# Fitting a nanobody to a bacterial rhodanese domain

How does a binder grip a surface where small hydrophobic side chains, charges of both signs and exposed backbone lie side by side? Covering nonpolar atoms is generally favorable, but every polar group taken out of water needs a new partner. This site on a bacterial rhodanese domain-containing protein poses that problem to a 124-residue nanobody.

Target sequence: MAHSQRFLDLCNEARKVVKECSCDDVKQWQDEGKQFVLVDVREESEWAASRISGAEYMGRGIIERDLEGKYPALDTCIVLYCGGGYRSALSAEFIQRMGYTDVISMDGGFREWKMKSYPISK

Starting nanobody: QVQLQESGGGLVQPGSSLRLSCAASGFEFDKYWMHWVRQAPGKGPEWVSSIIPDGAYTNYATSVKGRFSISRDNPSKTLYLQMNSLRPEDSAVYYCAAEDPKNAKPPPEYYDYRGQGTQVTVSS

Here is the predicted structure of the unmutated complex.
């Protein structure tokens, strides 16, 4: 489904102030056993259907409230993903405002991850 | 060739101020996140502060918040760290570091480039 221009503008502004990585980067980091937390920021119904293997759920509606309770160390390396890399860029921006210093949004999101046949859980 | 050259360190008394500079060349400085990282003898590197490319957002380690101020001047490709109310525990070699935000890296490979460092010693 096509995104509205106002939504794209908002996300592109966020993408100017957040860090990004690719799906290939995340796959490689998982294979190499790198230390990071992979977080799905989509809706609960999307998570329930399928998700990236090794991911945790903290949807956009709850992540600012819940993140510090689970990851109180502000230097925790956190990689966020959504469907395409737009919603996760918004979440990354707000989490940085909370003081998290190592937040990364995965460009391409779950859609690209699936397209590349990378591991998923159902 | 990428270069990051820190300067402005020195030996000072507790409570003093210092201003560090980092001159950058060889990369698109205005597109990179810039960082200050410090390392005391016998310790691992400690992140100090970060600033995004347009300077609109900064962040600080809890140990320096309220005392240190990071800034950048993109036309001159220079990064700064103003250090006020210095304490003995601030003694370290201070490095500037650069990170491409479009190719972020996980621990321990945080930064694309790092300078040679400048020594700060706070001693009574």
């Amino acid at each position: 489904m096509a995104h509205s221009q106002r939504f794209l503008d908002l996300c592109n502004e966020a993408r100017k102030v957040v860090k990004e990585c690719s799906c290939d980067d995340v796959k490689q980091w998982q294979d190499e056993g790198k230390q990071f937390v992979l977080v799905d920021v989509r809706e609960e119904s999307e998570w329930a259907a399928s998700r990236i293997s090794g991911a945790e759920y903290m949807g956009r509606g709850i992540i600012e409230r819940d993140l510090e309770g689970k990851y109180p160390a502000l230097d925790t390396c956190i990689v966020l993903y959504c469907g395409g890399g737009y919603r996760s860029a918004l979440s990354a921006e707000f989490i940085q405002r909370m003081g998290y210093t190592d937040v990364i949004s995965m460009d391409g999101g779950f859609r690209e991850w699936k397209m590349k046949s990378y591991p998923i859980s159902k | 060739q990428v270069q990051l050259q820190e300067s402005g360190g020195g030996l000072v008394q507790p409570g003093s101020s210092l201003r560090l500079s980092c001159a950058a060349s060889g990369f698109e400085f205005d597109k990179y996140w810039m960082h200050w990282v410090r390392q005391a003898p016998g310790k691992g590197p400690e992140w100090v502060s970060s600033i995004i490319p347009d300077g609109a957002y900064t962040n600080y380690a809890t140990s320096v918040k309220g005392r240190f101020s990071i800034s950048r001047d993109n036309p001159s490709k220079t990064l700064y760290l103003q250090m006020n109310s210095l304490r003995p525990e601030d003694s370290a070699v201070y490095y500037c570091a650069a990170e491409d935000p479009k190719n972020a890296k996980p621990p321990p490979e945080y930064y694309d480039y790092r300078g040679q460092g400048t020594q700060v010693t706070v001693s009574s």

Every structure and binding outcome described here is computed rather than measured. Residues are numbered sequentially along each chain, without an antibody numbering scheme. Each step applies one or more swaps to the reference, meaning the best design so far, and is compared with it.

## CDR3 and the target loop around Lys19

The first swap is P101Y. The binder's Pro101, in CDR3, rests against target Lys19 and shares a backbone hydrogen bond with target Glu20. Is tyrosine here a good idea or a bad idea for binding?

A bad idea: predicted binding drops sharply, and the starting design remains the reference. The variant cannot be placed reliably on the target, so its contacts are unknown. The large ring may not fit, or the loop may depend on proline's rigidity.

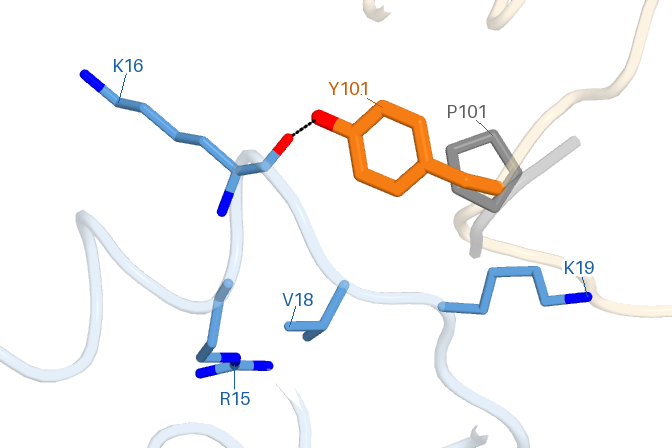
P101Y is shown beside target Arg15, Lys16, Val18 and Lys19, with the old side chain gray, the new one orange and the target's residues blue. Only one of the repeated predictions is pictured each time, with dashes for its possible hydrogen bonds; the discussion ignores those that don't recur across predictions.

## CDR2 against target Gln96 and Val17

The binder's Tyr57, in CDR2, lies against target Gln96 and hydrogen-bonds to its backbone. Does the Y57L variant retain less predicted affinity than the reference?

No, it is predicted to hold more, and Y57L is carried forward. Leu57 still lies against target Gln96 but gives up the hydrogen bond. The contacts alone do not explain the gain, though a smaller aliphatic side chain may settle more easily against this helix.

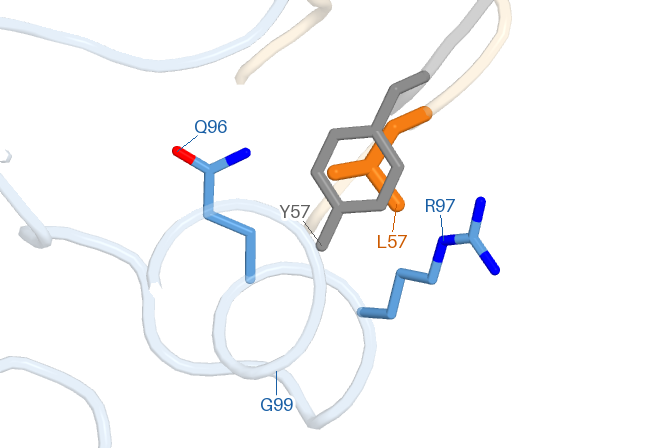
Y57L is shown with target Gln96, Arg97 and Gly99.

In the same loop, the binder's Ile52 makes a hydrophobic contact with target Val17. Is the interaction likely to be reinforced by I52P?

No, it is predicted to be severely undermined, so isoleucine stays. Pro52 only grazes the valine, although binder Asp54 now meets it and binder Leu57 reaches target Arg97. Proline probably covers the valine poorly, and its constrained backbone may also reshape CDR2.

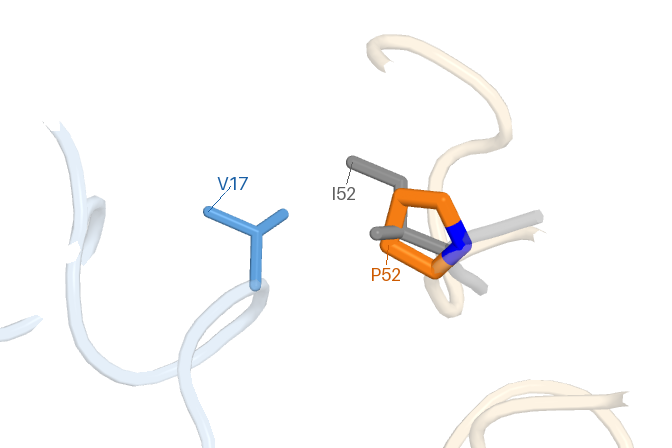
I52P is shown with target Val17.

## CDR3 opposite target Asp102

The binder's Tyr110, late in CDR3, only brushes target Asp102. Does Y110E make the binder–target association less stable?

No, computed stability is about the same, and the reference is unchanged. Glu110 has no lasting contact with the target. The tyrosine presumably contributes little, and the glutamate may escape repulsion by facing the solvent.

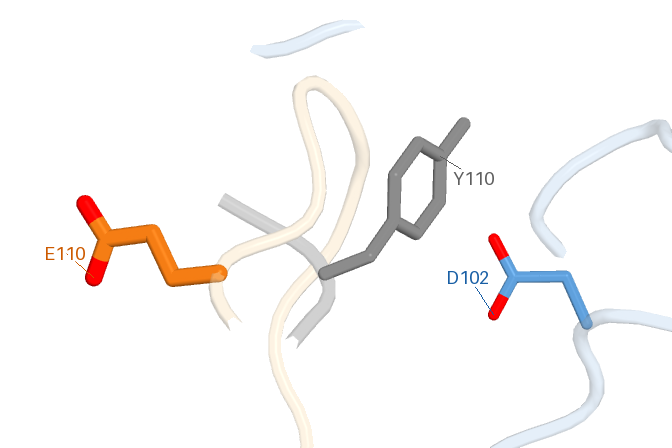
Y110E is shown with target Asp102.

The next step, A56S + Y110R, replaces the same tyrosine along with the binder's Ala56, a CDR2 residue without a regular partner on the target. Good idea or bad idea for binding?

Good idea: predicted affinity rises, and both swaps join the reference. Ser56 still finds no partner. Arg110 lies against target Asp102, forms a salt bridge with it and hydrogen-bonds to the backbone of target Thr101, despite the nearby positive charge of target Lys19. These contacts make arginine the likelier contributor, but this step does not separate the two swaps.

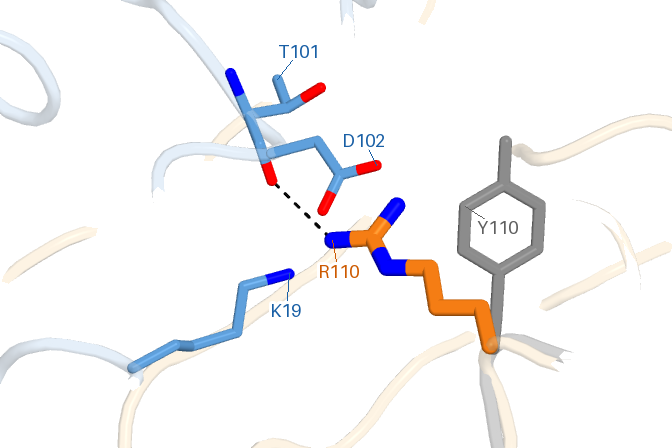
Y110R is shown with target Lys19, Thr101 and Asp102.

## Target Val17 and the loop around Thr101

I52T puts a smaller, partly polar side chain where the binder's Ile52 covers target Val17. Does this variant retain less predicted affinity than the reference?

Yes, it is expected to retain less, and it is set aside. Thr52 hardly reaches the valine, and binder Trp33 loses its contact with target Val18. Threonine keeps isoleucine's branching, so the loss probably reflects its shorter reach and reduced nonpolar surface.

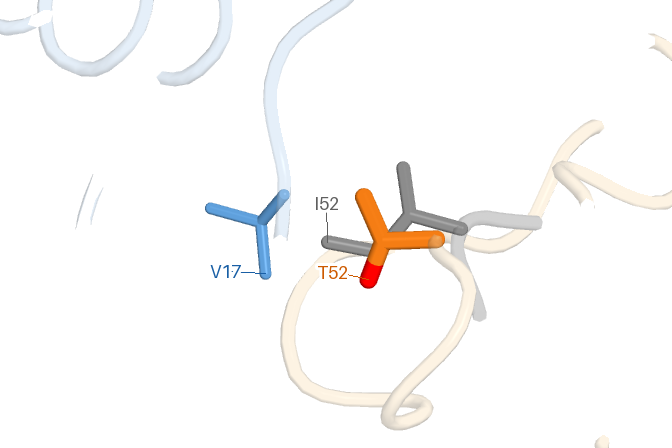
I52T is shown with target Val17.

I52N + N59R alters two CDR2 residues: Ile52, on target Val17, and Asn59, which leans on target Thr101. Is the pair likely to reinforce the interaction?

No, the modelled interaction is greatly weakened, and neither swap is kept. Arg59 hydrogen-bonds to the backbone of target Gln96 and Arg97 and lies along target Arg97, Gly99 and Thr101. However, Asn52 scarcely meets the valine, and binder Trp33 loses target Val18. Binder Arg110 also loses its bond to the target's Thr101 backbone and its proximity to Lys19. Poorer hydrophobic packing may outweigh the added hydrogen bonds, though the arginine at 59 could carry its own cost.

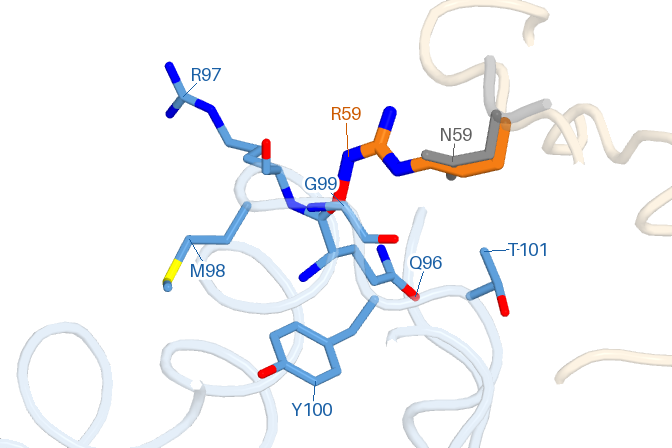
N59R is shown with the target stretch from Gln96 to Thr101.

In CDR3, Asn103 only skims target Glu20 and Asp25, while Arg110 holds target Asp102 and the Thr101 backbone. Does N103D + R110G make the association less stable?

Yes, it is predicted to become less stable, and the reference stands. Asp103 brings a negative charge close to target Asp25, Gly110 keeps none of the arginine's contacts, and the salt bridge between binder Glu109 and target Lys34 disappears. Repulsion, lost charge pairing and a more flexible loop could all contribute.

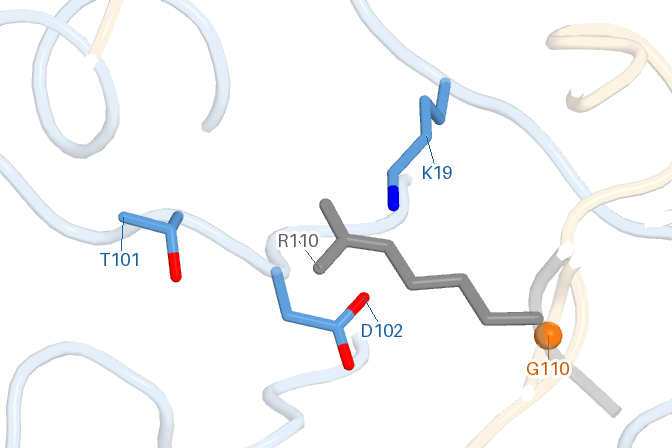
R110G is shown with target Lys19, Thr101 and Asp102.

N59T exchanges the binder's Asn59, resting on target Thr101, for another small polar residue. Is that a good idea or a bad one for binding?

Neither, really. Predicted binding holds steady, and the reference keeps asparagine. Thr59 rests on the same target threonine, which suggests that the two side chains do much the same job.

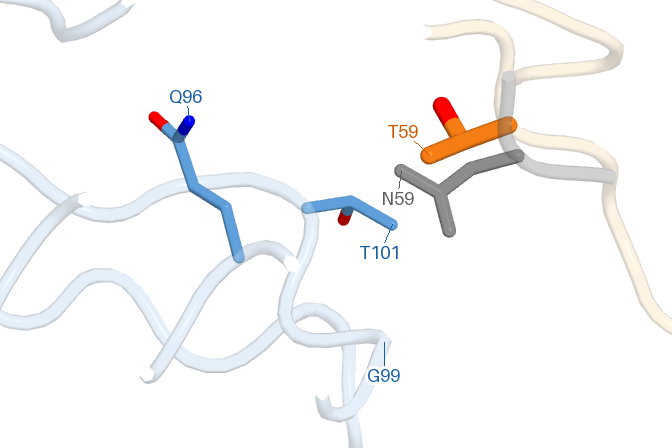
N59T is shown with target Gln96, Gly99 and Thr101.

The binder's Ile52 sits against target Val17, which its CDR2 neighbor Asp54 only brushes. Does the I52W + D54L variant retain less predicted affinity than the reference?

Yes, it is predicted to retain far less, and it is dropped. Trp52 lies against target Gln96 and Thr101 instead of the valine, and Leu54 makes no persistent contact. In CDR3, Ala104 loses its backbone hydrogen bond to target Glu20. The indole may be too bulky for the space beside the valine, although the leucine's share of the loss is unknown.

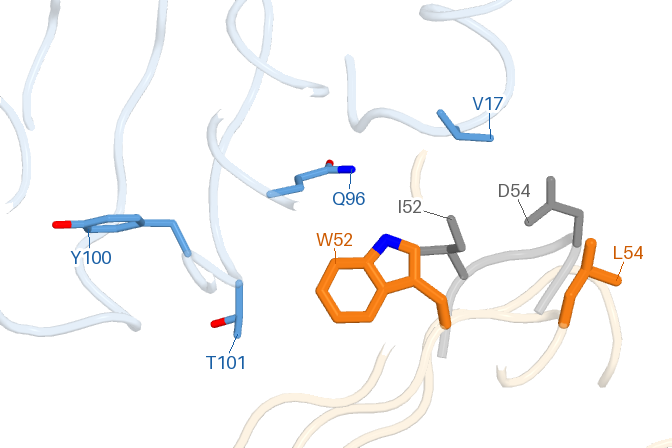
I52W + D54L is shown with target Val17, Gln96, Tyr100 and Thr101.

R110W puts an aromatic side chain in place of the binder arginine that engages target Asp102 and the Thr101 backbone. Does it make the association less stable?

Yes, computed stability falls, so arginine stays. Trp110 finds no lasting hold on the target. Binder Glu99 is no longer near the like charge of target Asp102, but any relief appears insufficient. As a single swap, this step supports the inference that arginine's charge and hydrogen bonding matter here more than bulk.

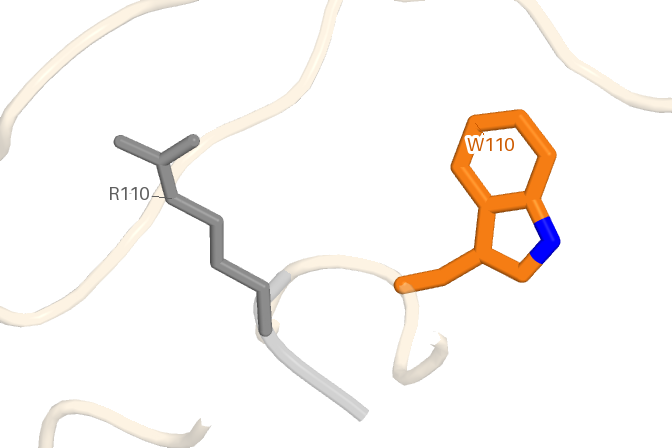
R110W is shown with the old binder laid onto the new pose, with no target residue close enough to be drawn.

Back in CDR2, N59H places an imidazole ring where the binder's Asn59 touches target Thr101. Does this swap destabilize the association?

No, the association is predicted to become more stable, and N59H enters the reference. His59 fits against target Gln96, Gly99 and Thr101 and hydrogen-bonds to the Gln96 backbone. The compact ring seems to span this stretch better than asparagine or threonine. Arginine also reaches that backbone, but its pairing with I52N prevents a clean comparison.

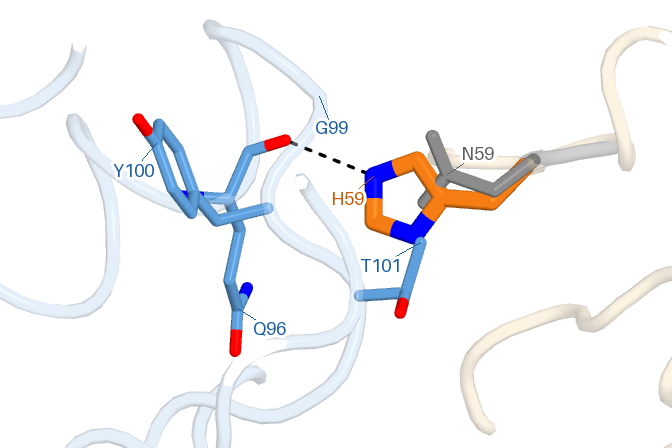
N59H is shown with target Gln96, Gly99, Tyr100 and Thr101.

H59V + P101D replaces that histidine, with its hold on target Gln96, Gly99 and Thr101, and the binder's Pro101, which meets target Lys19 and Glu20. Good idea or bad idea for binding?

Bad idea: predicted binding drops steeply, and both swaps are discarded. Val59 keeps target Gly99 and Thr101 but loses Gln96, while Asp101 preserves the proline's contacts. Binder Trp33 trades target Val18 for Thr101, and binder Ala104 stops packing against target Lys19. New hydrogen bonds link binder Lys102 to the target's Val18 backbone and binder Arg110 to target Thr101. The cost may come from losing histidine's hydrogen bond, proline's rigidity or both.

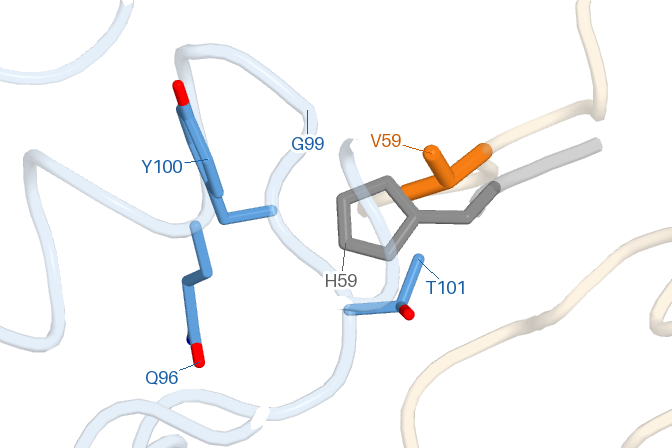
H59V is shown with target Gln96, Gly99, Tyr100 and Thr101.

## Nonpolar contacts at target Cys77 and Val17

The binder's Pro107, in CDR3, sits against Cys77 on a target strand. Does the P107L variant retain less predicted affinity than the reference?

No, it is expected to retain about the same, and the reference keeps proline. Leu107 has no consistent contact with the target, so the touch on the cysteine probably contributes little.

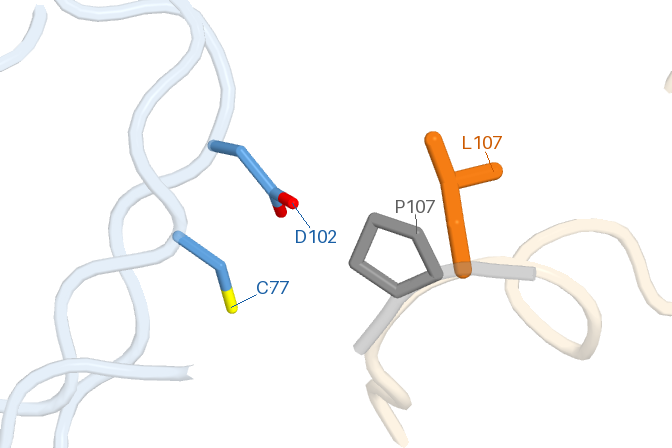
P107L is shown with target Cys77 and Asp102.

I52L + D54L puts leucine at both binder Ile52, which covers target Val17, and binder Asp54, which skims it. Is the interaction likely to be reinforced?

No, it is predicted to be undermined, and the reference stands. Leu52 still packs against the valine, while Leu54 has no stable partner. These contacts do not clearly explain the loss, which could reflect altered branching at 52 or removal of the aspartate. The drop is milder than with I52W + D54L, suggesting that leucine fits position 52 better than tryptophan.

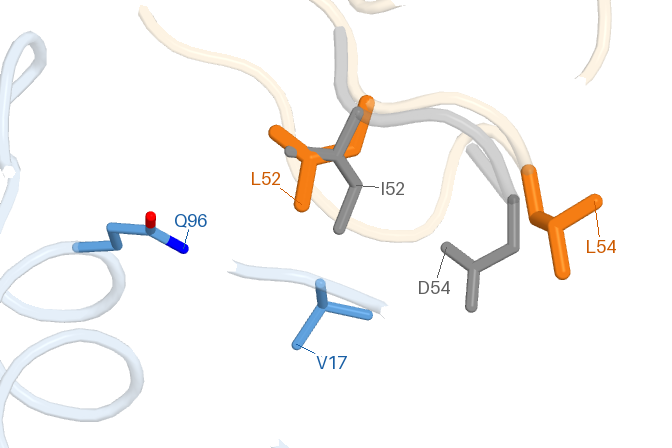
I52L + D54L is shown with target Val17 and Gln96.

## The whole interface

The best design overall carries A56S + Y57L + N59H + Y110R. It is predicted to bind far better than the start, and its interface is modelled with confidence.

Final nanobody: QVQLQESGGGLVQPGSSLRLSCAASGFEFDKYWMHWVRQAPGKGPEWVSSIIPDGSLTHYATSVKGRFSISRDNPSKTLYLQMNSLRPEDSAVYYCAAEDPKNAKPPPERYDYRGQGTQVTVSS

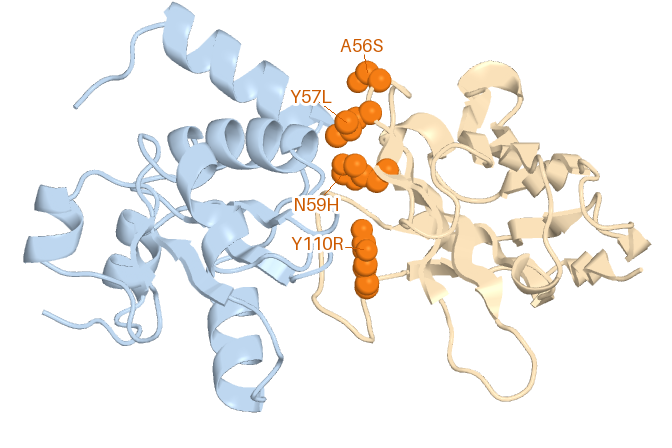
The final complex is shown with the target pale blue, the binder pale orange and the side chains that differ from the start as orange spheres.

What does this target want from a binder? In CDR2, the predictions favor isoleucine at 52 against target Val17, leucine over tyrosine at 57 against target Gln96, and histidine at 59 reaching the Gln96 backbone. In CDR3, they favor arginine at 110 to pair with target Asp102, and keeping proline at 101, where the binder's backbone meets that of target Glu20.

Other modelled contacts are never tested directly. Binder Trp33, Glu99 and Ala104 surround target Lys19, binder Trp47 rests on target Thr101, and binder Pro106 lies against target Trp29 and Lys34. Binder Lys102 and Glu109 form salt bridges with target Glu20 and Lys34, respectively. Binder position 107 tolerates leucine, and serine at 56 has no demonstrated role of its own.

The predictions disfavor proline or threonine at binder position 52, tyrosine at 101 and tryptophan at 110. Every paired swap that removes the binder's Ile52, Pro101 or Arg110 also fares worse. Overall, they favor snug, medium-sized side chains in CDR2 and a well-placed positive charge in CDR3, and they give no reason to trade hydrophobic fit for extra hydrogen bonds.